Shaping an antibody Fv against the YjcQ protein

The surface of YjcQ covered by this antibody Fv centred on two strands and the short loop joining them, which carried a tryptophan. Beside them lay a patch of helix and loop residues, several of them charged. All structures and binding outcomes described here were estimated by computation, and none was measured.

Target sequence: MAKDDYFVIVYKILSYLYVKLKSGEDVNPNMITHDNQLLQINRKYWDYIMRNLIEDRYITCETEKVWGKELIYDLKTAEITPEGIAYVCNNSLIEKAKEFLKDIKEITPFI

Starting design: VH: QVQLTESGPGLVAPSQSLSITCTVSGFSLSDHAMHWVRQPPGKGLEWLVVILKFGYPFYNSALKSRLSISKDNSKSQVFLKMNSLQTDDTAMYYCAREGDPMYWGQGTTLTVSS VL: DIELTQSPATLSVTPGDSVSLSCRASQSVDSDLHWYQQKSHESPRLLIKYANQLESGIPSRFSGSGSGTDFTLSINSVETEDFGMYFCQQAEDVEATFGGGTKLEIK

Numbering runs sequentially along each chain. Antibody residues are marked heavy or light, and all others belong to the target.

In the starting design, W67 sat between the antibody chains, surrounded by heavy H35, W47, E98 and M102 and light Q89, A91 and A96. Heavy CDR-H2 reached across E64, I72 and D74 to P29 and the T33 to D35 loop. Light D32 paired with K69, and light D93 with R43. Each round was built on, and compared with, the best design so far, called the current lead.

The first round made light A96G in CDR-L3, and predicted binding was reduced. The alanine had rested against W67, whereas glycine only grazed it, and light A91 lost its contact with the ring too. Even one methyl group appeared useful in lining this pocket.

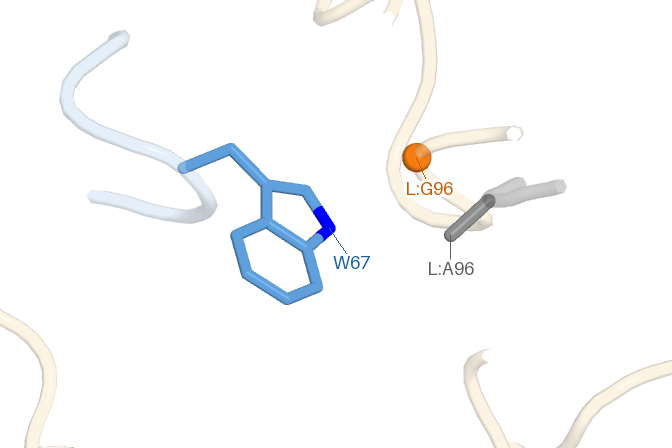
Light A96G beside W67, with the old side chain gray, the new one orange and target residues blue. In every panel, a dashed line is a polar contact in that particular model; a bond that most other predictions lack is treated as absent in the text.

Round 2 combined heavy L52E/Y56F with light H34F/Y50N and was predicted to weaken binding greatly. Heavy E52 brought a negative charge close to E64, heavy F56 lacked the hydroxyl for hydrogen bonding to H34 and D35, and light N50 let go of G68 and K69. Light F34 reached W67, but that gain evidently did not compensate.

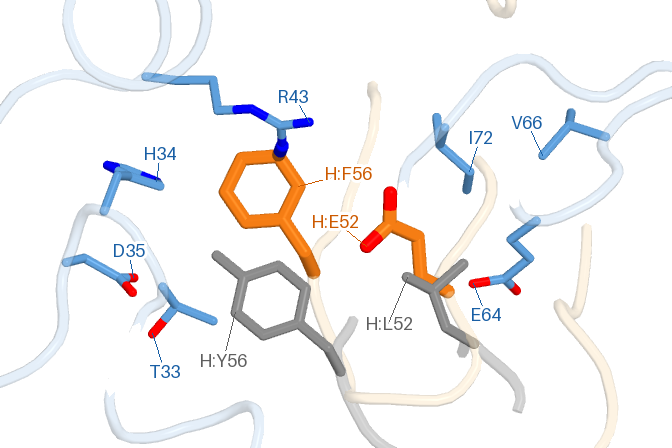
Heavy L52E/Y56F with target T33, H34, D35, R43, E64 and I72.

With heavy L52V/F58Y/M102F and light A91V in round 3, predicted binding improved. Heavy V52 touched I72 as well as E64, and heavy Y58 stayed against R43 and I72. Heavy F102 and light V91 kept their predecessors' contact with W67, while light H34 gained a hydrogen bond to its backbone. A snugger hydrophobic fit was a plausible cause, although no single change could be credited. This design became the current lead.

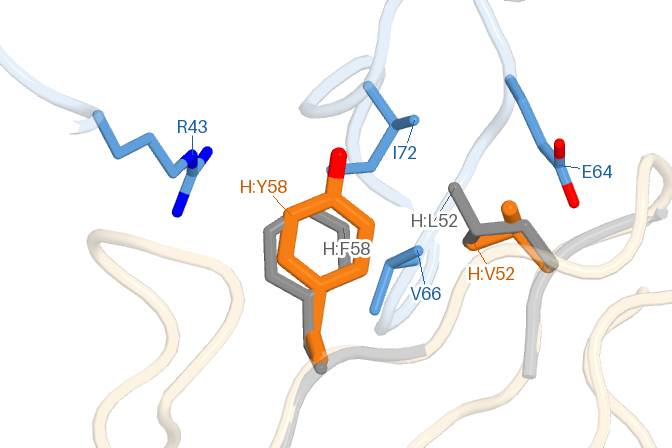
Heavy L52V/F58Y with R43, E64, V66 and I72.

Light D93E, in round 4, was expected to give a much weaker binder. The aspartate in CDR-L3 had formed a salt bridge with R43, but glutamate merely brushed W67 and L71. The bridge from heavy K53 to D74 also disappeared. Since the charge was preserved, side-chain length seemed to matter.

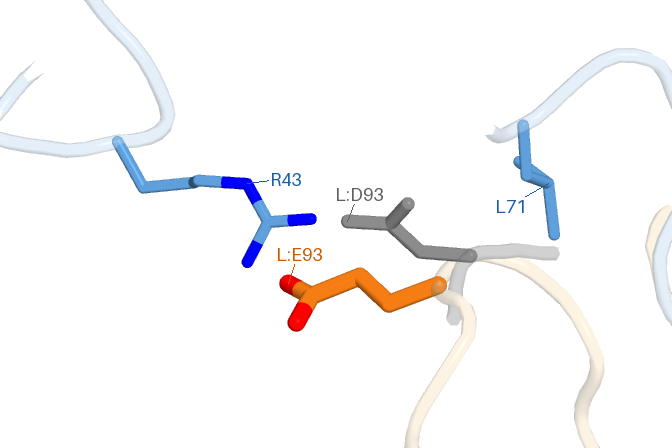
Light D93E with R43 and L71.

Round 5 introduced heavy K53R/F54K/Y56V/Y58F, which was predicted to weaken binding. Heavy R53 paired with E64 instead of D74, and heavy K54 traded contacts with P29, T33 and L75 for salt bridges to E62 and D74. Heavy V56 left the T33 to D35 loop, and heavy F58 lost R43. The new charge pairs apparently could not replace the aromatic contacts.

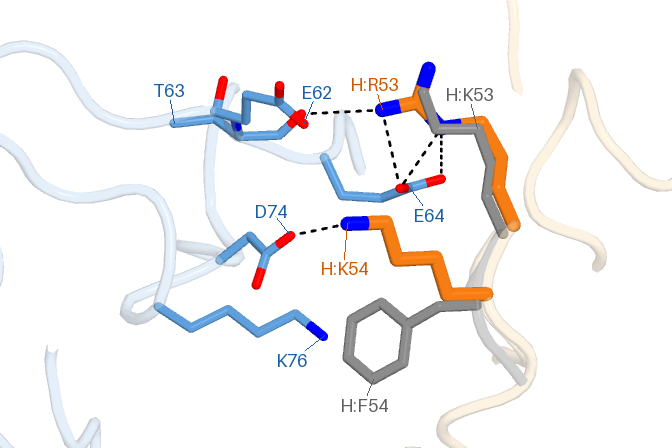
Heavy F54K/K53R with E62, E64 and D74, the old binder overlaid on the new pose.

Predicted binding also fell with heavy Y56D in round 6. The tyrosine had lain against T33 and D35 and hydrogen-bonded to H34 and D35, whereas aspartate held no lasting contact. A short acid was probably ill suited to a loop that already carried one.

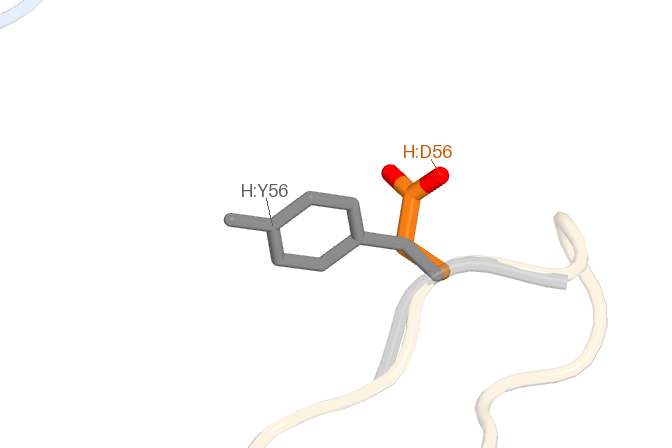
Heavy Y56D, the old binder overlaid on the new pose, with no target residue near enough to draw.

Round 7 joined heavy F54G/Y56W to light V91N/D93Q, giving a design much less likely to bind, by the model. Glycine removed the ring that had met P29, T33 and L75. Heavy W56 covered P29, N30 and T33 but lacked the tyrosine's hydrogen bonds. Light N91 added a bond to the W67 backbone, while neutral light Q93 lost the R43 salt bridge. Both edges of the interface thus gave up interactions.

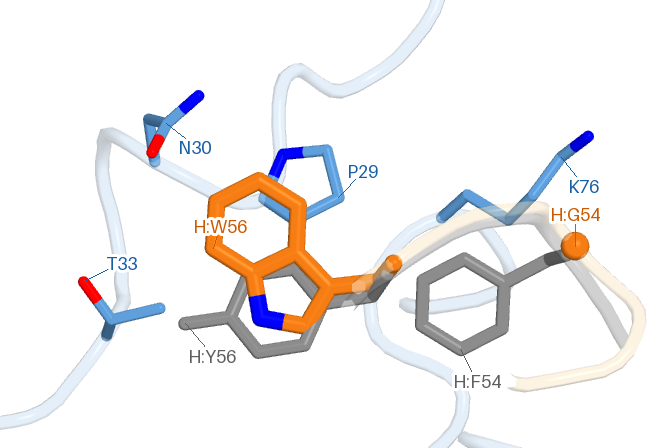
Heavy Y56W/F54G with P29, N30, T33 and K76, the old binder overlaid on the new pose.

In round 8, heavy V52L/Y58F with light V91A/D93E sharply reduced predicted binding. The three restored starting residues still touched E64, I72 and W67 between them, although heavy F58 missed R43. Light E93 again failed to pair with R43, and round 4 suggested that this change could account for much of the loss.

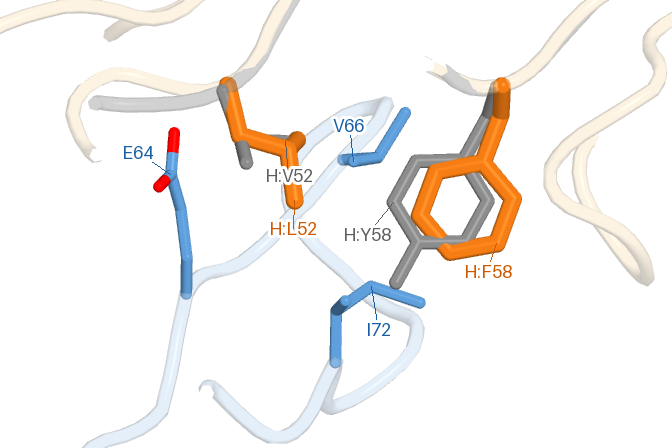
Heavy V52L/Y58F with E64, V66 and I72, the old binder overlaid on the new pose.

Round 9 tested light Q89L, which was predicted to strengthen binding. Both residues touched W67 from CDR-L3, but with leucine the tryptophan also met the framework residues heavy V37, heavy W104 and light Y36. Replacing a polar amide with hydrocarbon seemingly let the ring settle deeper between the chains, despite the loss of a backbone hydrogen bond from light V94. The change was carried into the current lead.

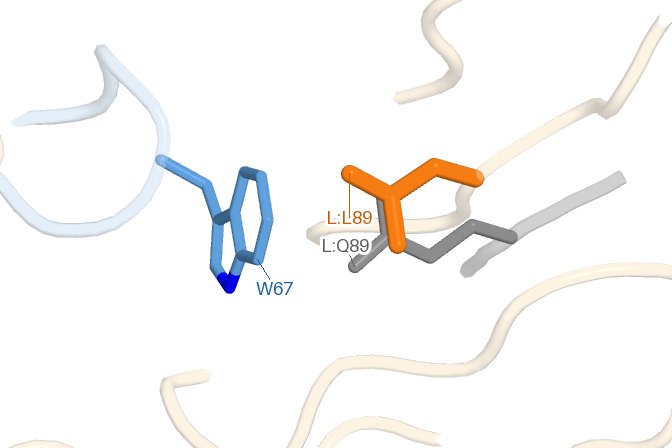
Light Q89L beside W67.

Heavy F54W/Y58R/E98G with light V91T, in round 10, was far less likely to bind, by the model. No reliable binding arrangement emerged, so new contacts could not explain the result. The changes had replaced two aromatic residues in CDR-H2 and two neighbours of W67 at once.

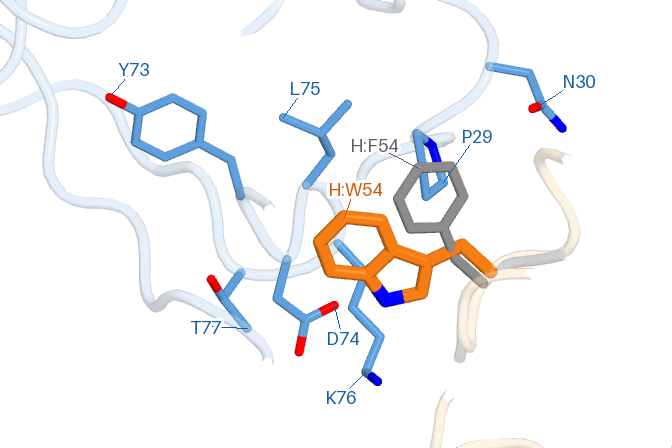
Heavy F54W with P29, N30 and Y73 to T77, the variant overlaid on the earlier pose.

Round 11 made light D93S, and predicted binding dropped steeply. Serine kept no stable contact in place of the R43 salt bridge, and heavy Y58 lost R43 as well. Together with the glutamate and glutamine variants, this suggested that the position needed both a negative charge and a short reach.

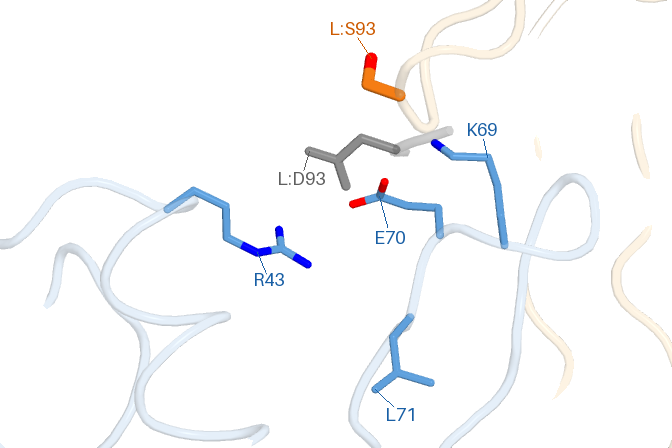
Light D93S with R43, K69, E70 and L71.

A much weaker binder was expected from heavy V52K/K53R/Y56F/Y58E in round 12. Heavy K52 left I72 for D74 and the Y73 backbone, and heavy R53 again turned from D74 to E64. Heavy F56 moved from the T33 to D35 loop to P29, while heavy E58 held neither R43 nor I72. Opposite charges alone evidently did not ensure a salt bridge.

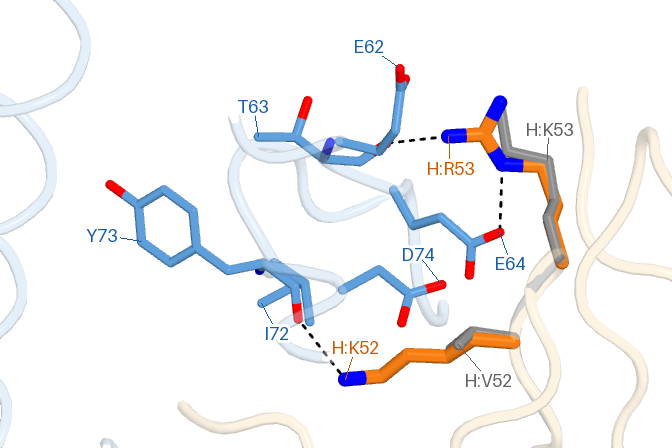
Heavy K53R/V52K with E64, I72, Y73 and D74, the old binder overlaid on the new pose.

Round 13 paired heavy K53R/F54K with light L89Q/V91A and was predicted to weaken binding substantially. The two basic residues bridged to E62, E64 and D74 as in round 5, again at the expense of P29, T33 and L75. Light Q89 and A91 still touched W67, but heavy V37 no longer did, consistent with a shallower fit.

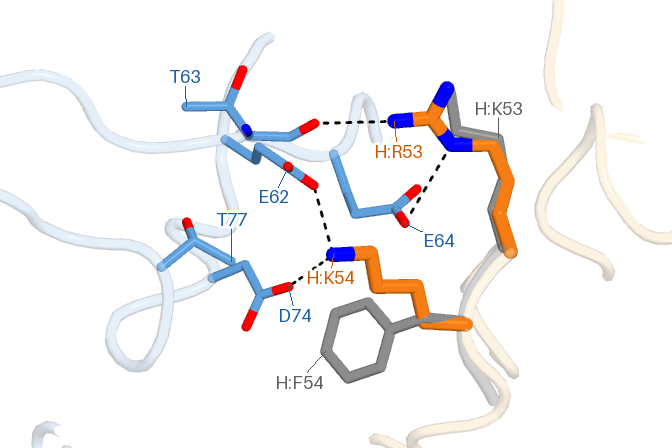
Heavy F54K/K53R with E62, E64 and D74, the old binder overlaid on the new pose.

For heavy A33M/Y56L with light V91K/E92K in round 14, predicted binding was greatly reduced. In CDR-H1, where alanine had only skimmed E64 and K65, methionine pressed against both and V66. Heavy L56 lost the T33 to D35 loop. Light K91 brought a charge beside W67, and both new lysines bonded to the K69 backbone, as light E92 had. The antibody shifted on the target, possibly through crowding.

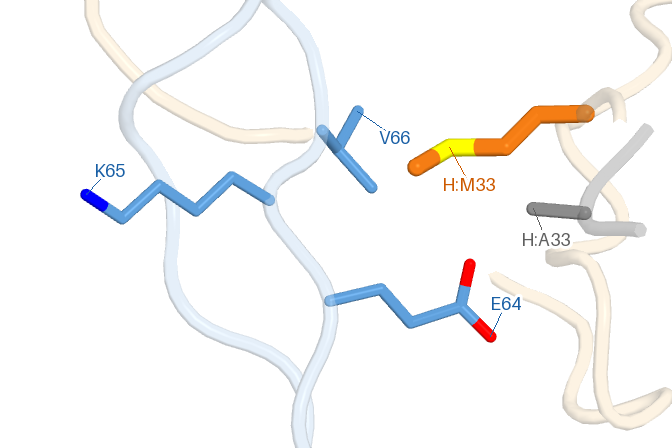
Heavy A33M with E64, K65 and V66.

Heavy A33Q alone, in round 15, was expected to bind much more weakly. Unlike alanine, glutamine hydrogen-bonded to E64 and the K65 backbone, yet the antibody shifted again. Heavy V37 lost W67, heavy K53 lost D74 and heavy F54 lost P29. Both larger residues tried here therefore seemed to displace the antibody from its seat.

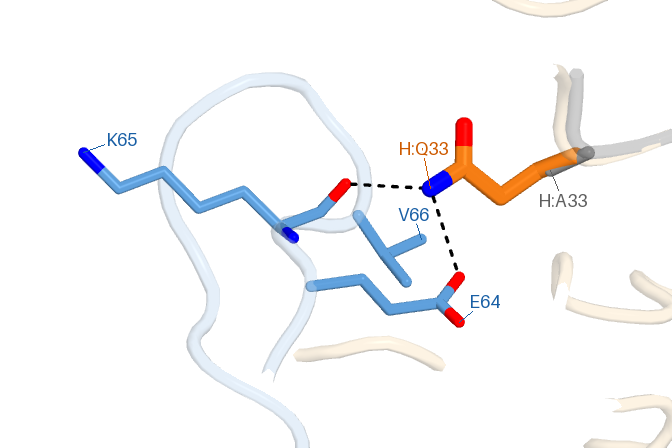
Heavy A33Q with E64, K65 and V66, the old binder overlaid on the new pose.

Round 16 combined heavy S30Y/E98N with light V94N/A96V, and the model made binding far less likely. It gave no dependable complex, leaving the cause unresolved. Heavy S30 had been peripheral, near K76, but the other three residues had gripped the stretch from K65 to G68.

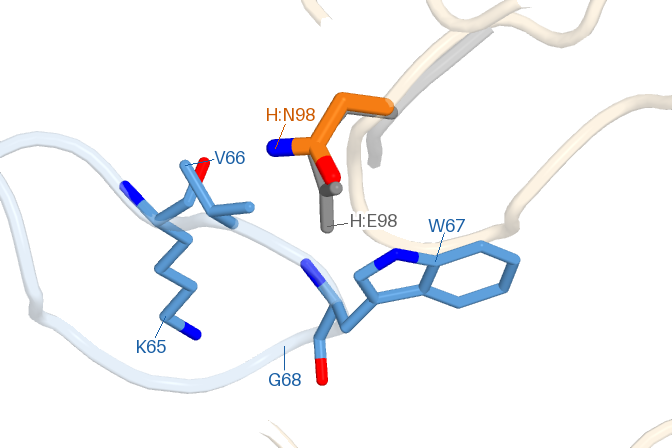
Heavy E98N with K65 to G68, the variant overlaid on the earlier pose.

Heavy F54M/Y58R/F102T with light Y50N, in round 17, was predicted to weaken binding severely. Again the antibody could not be placed with confidence, so no individual change could be blamed. Four aromatic rings had been removed, whose partners included P29, R43, W67 and K69.

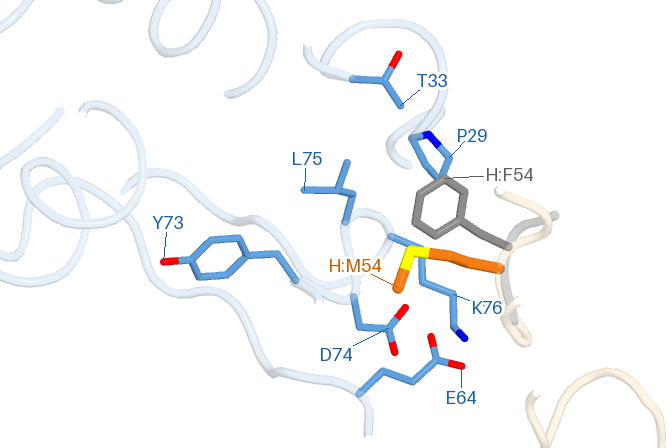
Heavy F54M with P29, T33, E64 and Y73 to K76, the variant overlaid on the earlier pose.

Round 18 made heavy E98G, and predicted binding was strongly reduced. This CDR-H3 glutamate had lain along K65, V66 and W67 and hydrogen-bonded to the backbone of W67 and G68. Glycine kept none of these contacts, and CDR-H2 lost several too, suggesting that the glutamate anchored the tryptophan loop.

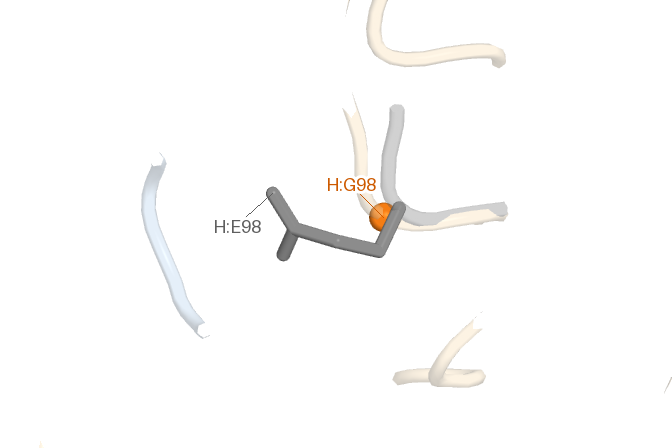
Heavy E98G, the old binder overlaid on the new pose, with no target residue near enough to draw.

The best design overall came from round 9 and carried heavy L52V/F58Y/M102F and light Q89L/A91V. Its interface was modelled with confidence, and it was expected to be a much stronger binder than the starting design.

Final design: VH: QVQLTESGPGLVAPSQSLSITCTVSGFSLSDHAMHWVRQPPGKGLEWLVVIVKFGYPYYNSALKSRLSISKDNSKSQVFLKMNSLQTDDTAMYYCAREGDPFYWGQGTTLTVSS VL: DIELTQSPATLSVTPGDSVSLSCRASQSVDSDLHWYQQKSHESPRLLIKYANQLESGIPSRFSGSGSGTDFTLSINSVETEDFGMYFCLQVEDVEATFGGGTKLEIK

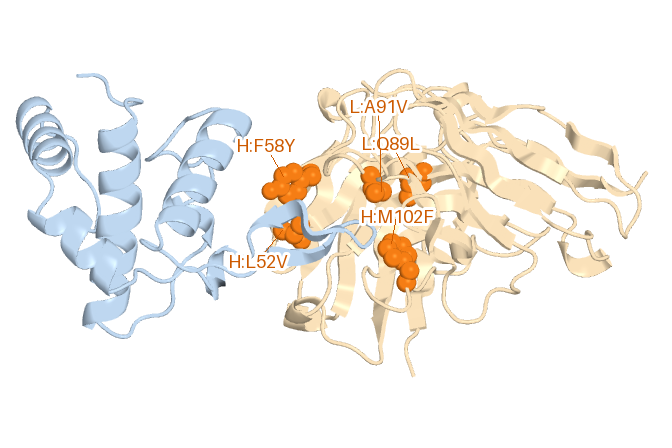
The whole final complex, with the target pale blue, the binder pale orange and side chains that differ from the start as orange spheres.

Above all, the predictions favored a deep hydrophobic pocket for W67, with leucine at light 89 and alanine rather than glycine at light 96. Heavy F102 and light V91 suited this pocket and heavy V52 and Y58 suited I72, although those four were gained only as a group. Around the pocket, the model preferred glutamate at heavy 98 to hold the loop backbone, aspartate at light 93 to meet R43, and tyrosine at heavy 56 to span T33 to D35. Heavy K53 near D74, heavy F54 against P29 and L75, and light Y50 beside K69 also persisted, but were never varied singly. The predictions argued against enlarging heavy 33, replacing light D93 even with glutamate, and exchanging the aromatic residues of CDR-H2 for charged ones. New polar contacts repeatedly failed to make up for disturbing the existing fit.